User: This site on a 2Fe-2S ferredoxin from Alphaproteobacteria mixes aromatic rings with acidic and basic side chains. How can a minibinder cover the greasy parts while accommodating the charges?

Target: MVRLRGHHLLCLLTFVGEGYTPAFTGNFRLIAARLSNGEAIEIVEGPDDICVPMLDRPEAHCRNTDIRDRDAWALAAIGERLGIALKAGSILNLDGQRLDALRAAFAAGLIRAACHECEWSGFCTRIARDGFEGTLVQS

Starting binder: SHHISRFWRDPRFYRLFFRYLMRYAASGGKGDPEELFRELLEEYREEGEAVDITEEEEEELMEEFLELVAEMKASRQ

Model: Burying rings is generally favorable, but taking water away from a charge is costly unless a polar partner replaces it. All structures and outcomes here are model predictions, not experimental findings. Each candidate is compared with the baseline, the best design so far.

User: What does M to N at binder position 22 do?

Model: The starting binder has no reliable placement, so M22, in helix 2, has no assignable partners. The candidate ranks worse. Its placement is also uncertain, leaving the drop unexplained.

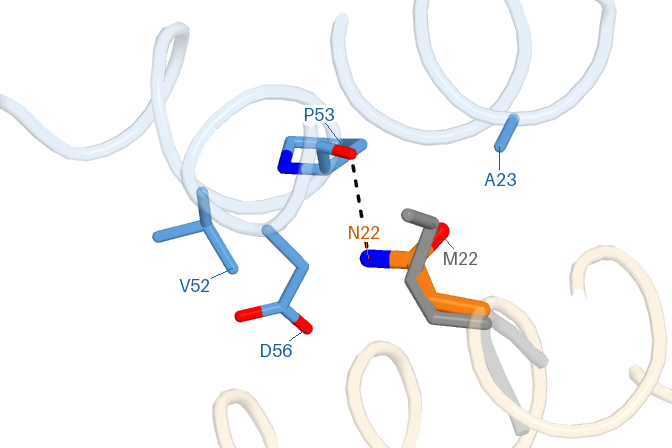
M to N at position 22, superposed near target A23, V52, P53 and D56, with the old side chain gray, the new orange and target residues blue. Only one of the repeated predictions is pictured each time, with dashes for its possible hydrogen bonds; the discussion ignores those that don't recur across predictions.

User: And F to E at position 18?

Model: The partners of F18, also in helix 2, are equally unclear. This mutation is expected to hurt, though no dependable pose shows why.

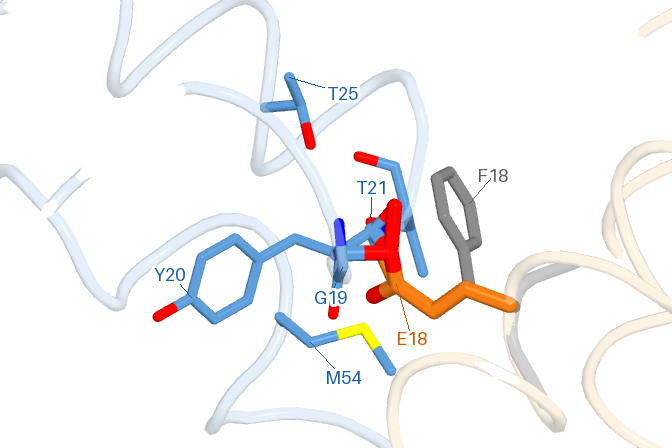
F to E at position 18, superposed near target G19, Y20 and T21.

User: What about W to F at position 8, E to W at 71 and M to I at 72?

Model: W8 sits in helix 1 and the others in helix 4, all without trustworthy contacts. The combination ranks worse. Its docking remains unresolved, and no single mutation can be blamed.

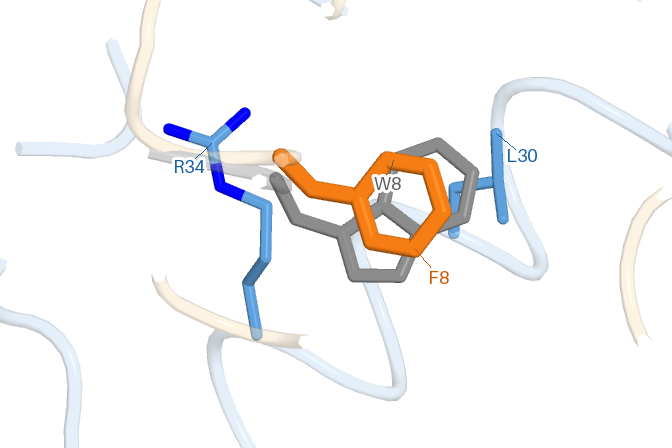
W to F at position 8, superposed near target L30 and R34.

User: W to N at position 8, alone?

Model: With W8's partners still unknown, the ranking hardly moves. The small polar replacement leaves the pose unsettled too.

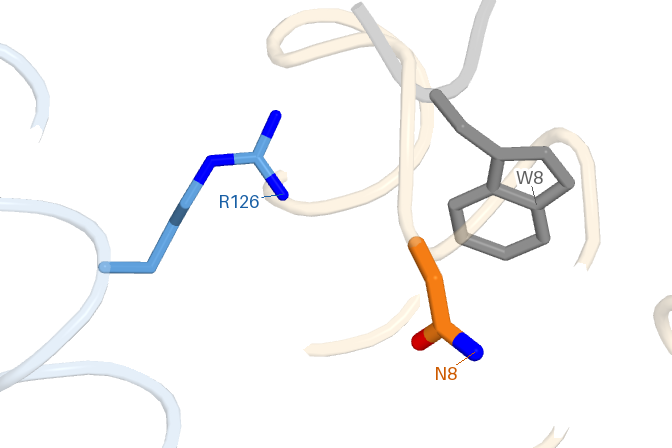
W to N at position 8, superposed near target R126.

User: R to F at position 9?

Model: R9, in helix 1, has no established partner. The candidate ranks about level, so the starting design stays. F9 only grazes target R126, probably too lightly to matter.

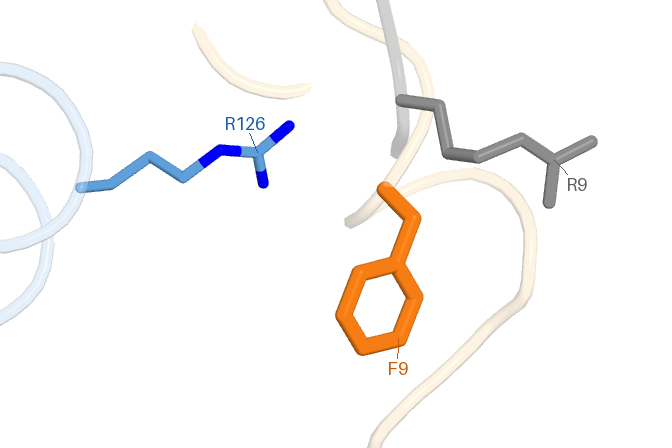
R to F at position 9, superposed near target R126.

User: F to L at position 17?

Model: F17 lies in helix 2, with no reliable contacts. This candidate is predicted to bind far better and becomes the baseline. The binder now has a defined pose, with L17 against target F123. The bulkier, more rigid phenylalanine may have obstructed that arrangement.

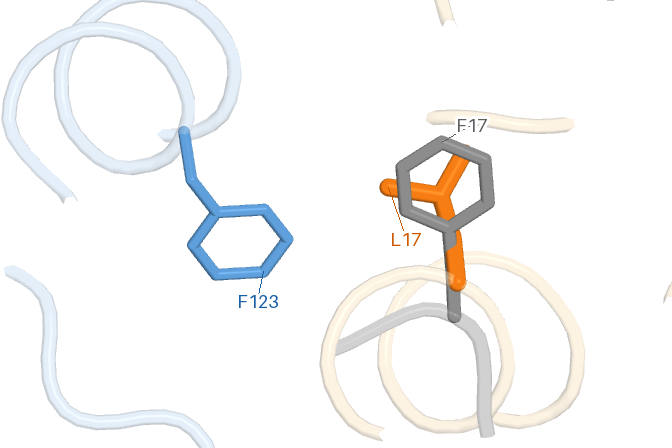
F to L at position 17, with target F123.

User: How about W to R at position 8, P to A at 11 and K to L at 73?

Model: W8 rests on target F123, R126 and D130, while P11 in helix 2 and K73 in helix 4 have no persistent partners. The set ranks better and is carried forward.

R8 lies against target D130, though near the like-charged R129. A11 brushes target G134, and L73 stays unengaged. Binder Y14 trades contacts with target V16 and E133 for packing and hydrogen bonding with D130. Binder R19 gains target E18, while binder R9 leaves target E133. Better pairing around D130 may help, as may removing a proline from a helix, but the contributions cannot be separated.

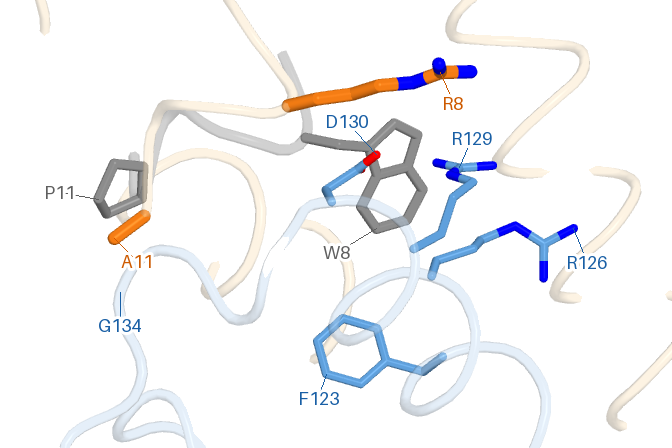
W to R at position 8 and P to A at 11, with target F123, R126, R129, D130 and G134.

User: L to K at position 40, E to A at 42 and M to R at 62?

Model: L40 and E42 in helix 3 and M62 in helix 4 make no lasting target contact. The candidate ranks far worse. The replacements make none either, yet binder E64 loses its salt bridge to target R129 and binder M72 leaves target E119, despite new packing elsewhere. Putting charges in place of hydrophobic residues may disturb the binder's own fold.

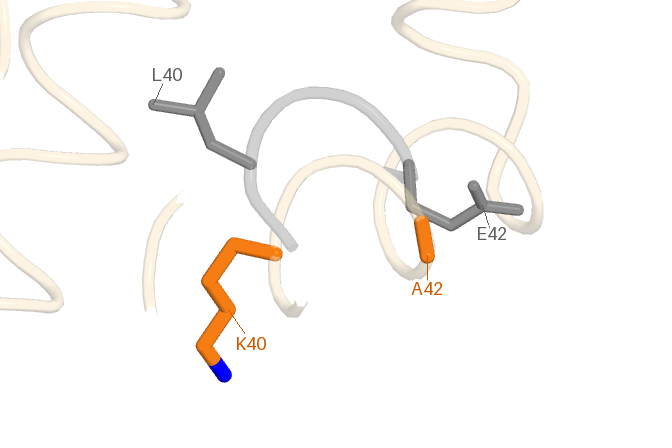
L to K at position 40 and E to A at 42, superposed, with no target residue nearby.

User: Y to K at position 14?

Model: Y14, in helix 2, lies against target F123, I127 and D130, hydrogen bonding to D130 and the R126 backbone. The mutation is expected to help, and it joins the baseline. K14 keeps the I127 contact and forms a salt bridge with D130. Lysine plausibly suits this spot because its hydrocarbon stem meets the isoleucine while its tip meets the acid.

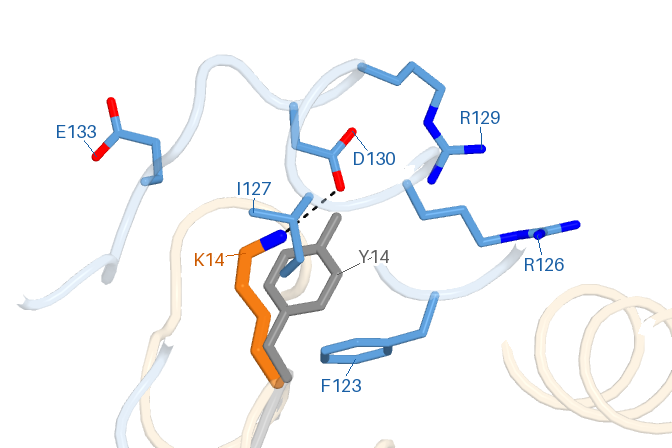
Y to K at position 14, with target F123, R126, I127 and D130.

User: E to R at position 67?

Model: E67, in helix 4, forms a salt bridge with target R126. Predicted binding is far worse. R67 puts a positive charge beside that arginine, probably turning attraction into repulsion.

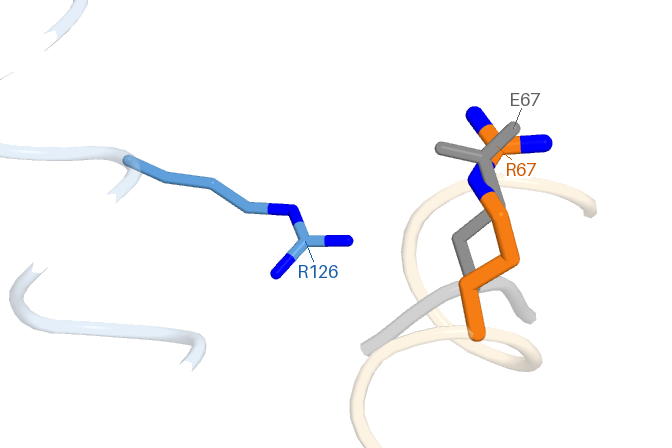
E to R at position 67, with target R126.

User: What of R to Y at position 15, E to R at 64 and L to Y at 68?

Model: R15, in helix 2, lies along target V16, G17 and E18, near R29. In helix 4, E64 pairs with target R126 and R129, and L68 nestles against target G122, F123 and R126. Together the mutations rank far worse. The binder loses its defined pose. Charge reversal and crowding by the rings are plausible causes, but neither is isolated.

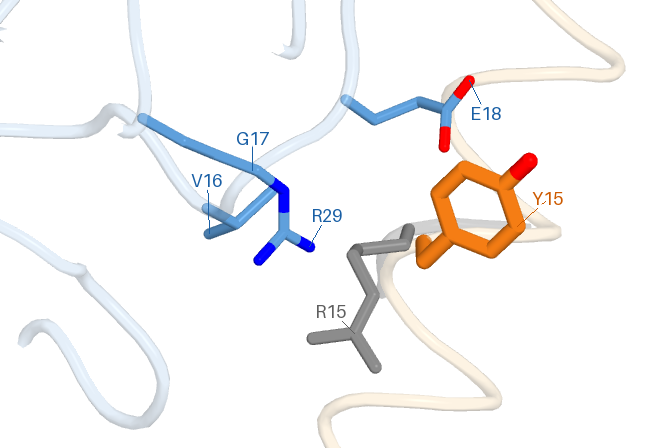
R to Y at position 15, superposed on the baseline pose with target V16, G17, E18 and R29.

User: L to E at position 17?

Model: L17 leans on target F123. The ranking is essentially unchanged, so leucine stays. E17 only skims the ring, and binder E64 swaps its salt bridge to target R126 for a backbone hydrogen bond. This suggests the earlier gain came more from removing phenylalanine than from leucine's own packing.

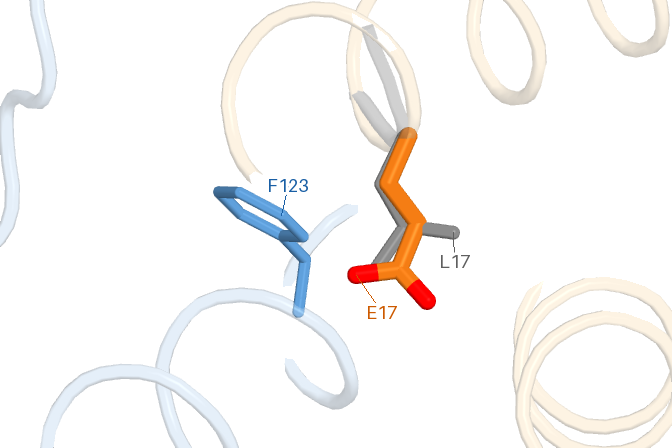
L to E at position 17, with target F123.

User: E to L at position 64, E to T at 71 and S to A at 75?

Model: All are in helix 4. E64 bridges to target R126 and R129, E71 pairs with R126, and S75 grazes target E117, C118 and E119. The combination is expected to hurt badly.

L64 merely brushes target R126, T71 skims target S121 and G122, and A75 rests on target E117. The salt bridges from binder E67 to target R126 and binder K14 to target D130 also vanish. Lost charge pairing is a likely cause, though each mutation's share is unknown.

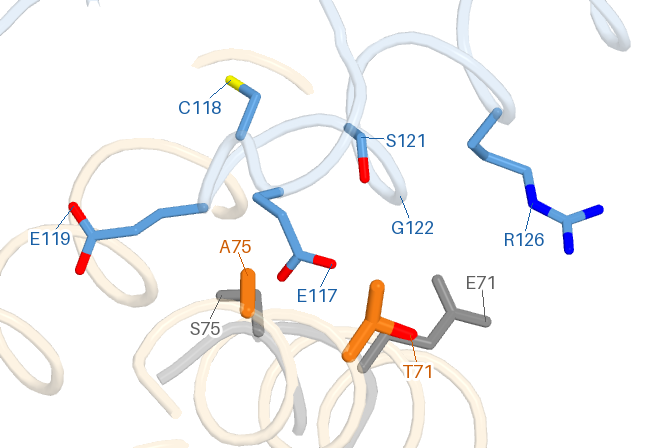
S to A at position 75 and E to T at 71, with target E117, S121, G122 and R126.

User: E to Y at position 49?

Model: E49 occupies a loop, without a regular target partner. The candidate ranks about the same and is not kept. Y49 finds no partner either, which probably explains the tie.

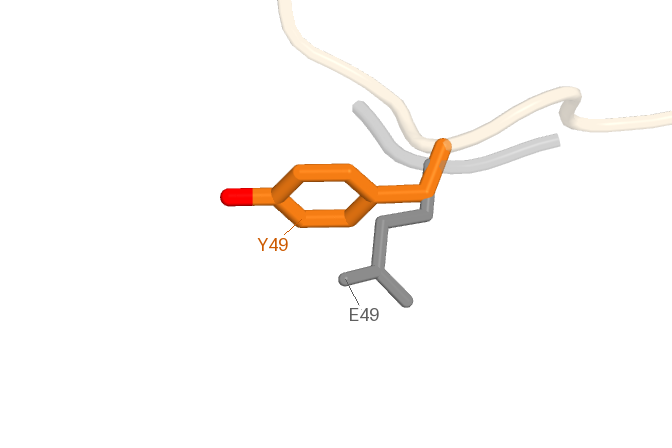
E to Y at position 49, with no target residue nearby.

User: R to N at position 15?

Model: R15 covers target V16, G17 and E18, despite the nearby positive charge of target R29. This candidate is predicted to bind far worse. N15 retains only E18, and binder M22 loses target Y20. Arginine's reach apparently outweighs any repulsion.

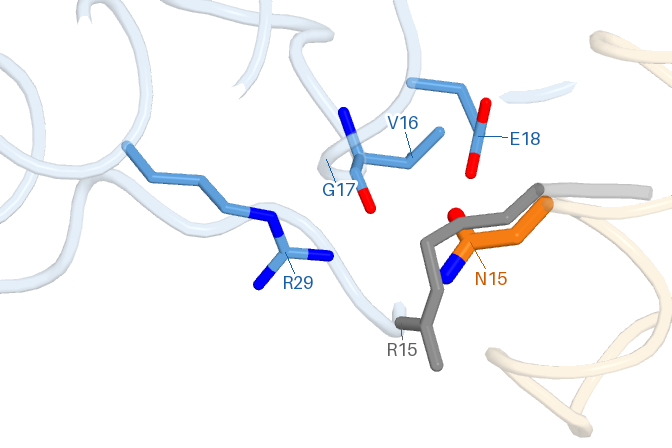
R to N at position 15, with target V16, G17, E18 and R29.

User: S to K at position 75?

Model: S75 lightly touches target E117 through E119. The mutation is expected to make little difference, and serine stays. K75 lies against target E117 and E119 and hydrogen bonds to target S121 and the H116 backbone, while binder M72 gains target W120. The cost of immobilizing and dehydrating lysine may cancel these additions.

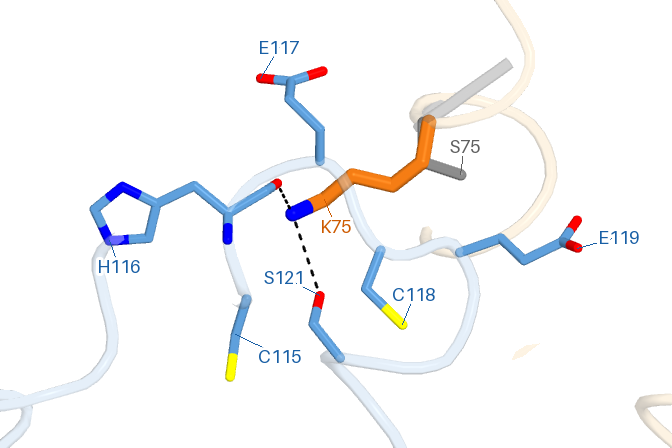
S to K at position 75, with target H116, E117, E119 and S121.

User: R to G at position 15?

Model: Arginine spans the target loop from V16 to E18. Glycine ranks worse. It scarcely reaches V16 and E18, and binder K14 exchanges its salt bridge with target D130 for a hydrogen bond to the target's E133 backbone. Without a side chain, it probably leaves the loop poorly covered.

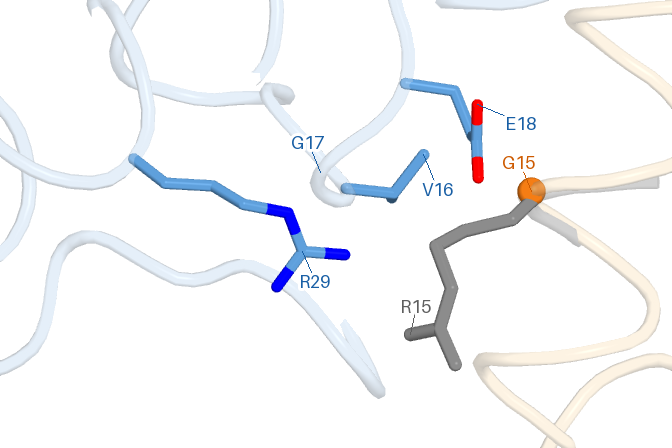
R to G at position 15, with target V16, G17, E18 and R29.

User: And R to T at position 15?

Model: Against arginine on that same loop, threonine is predicted to bind worse. T15 touches target E18 and hydrogen bonds to the V16 backbone, but binder M22 again loses target Y20. Short reach fits threonine, glycine and asparagine alike, although the contacts do not clearly explain why asparagine suffers most.

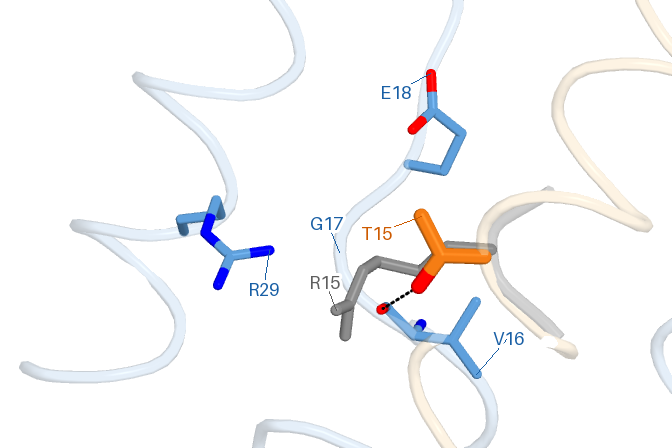
R to T at position 15, with target V16, G17, E18 and R29.

User: Which design ranks best overall?

Model: The one carrying F to L at position 17, W to R at 8, P to A at 11, K to L at 73 and Y to K at 14. It ranks far better than the start and has a confidently predicted interface.

Final binder: SHHISRFRRDARFKRLLFRYLMRYAASGGKGDPEELFRELLEEYREEGEAVDITEEEEEELMEEFLELVAEMLASRQ

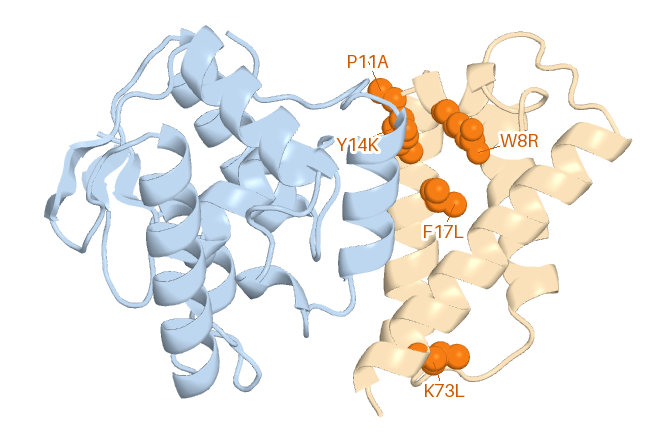
The final complex, with the target pale blue, the binder pale orange and side chains that differ from the start as orange spheres.

User: So what does this target want from a binder?

Model: The predictions favor a hydrophobic center bordered by matched charges. Binder F18, L21, M22 and A25 cover target W120, while binder L17, F18 and L68 meet target F123, though most of these roles rest on modelled contacts alone. Acids at binder positions 64, 67 and 71 pair with target R126, with 64 also reaching R129. Basic residues answer the target's acids: binder R8 and K14 at D130, R19 at E18, and R76 at E119. Position 15 favors arginine's long side chain, and position 17 accepts leucine or glutamate over phenylalanine.

The predictions argue against shortening residue 15, reversing or stripping the acids facing target R126, and, more tentatively, putting charges at hydrophobic positions that may support the binder's fold.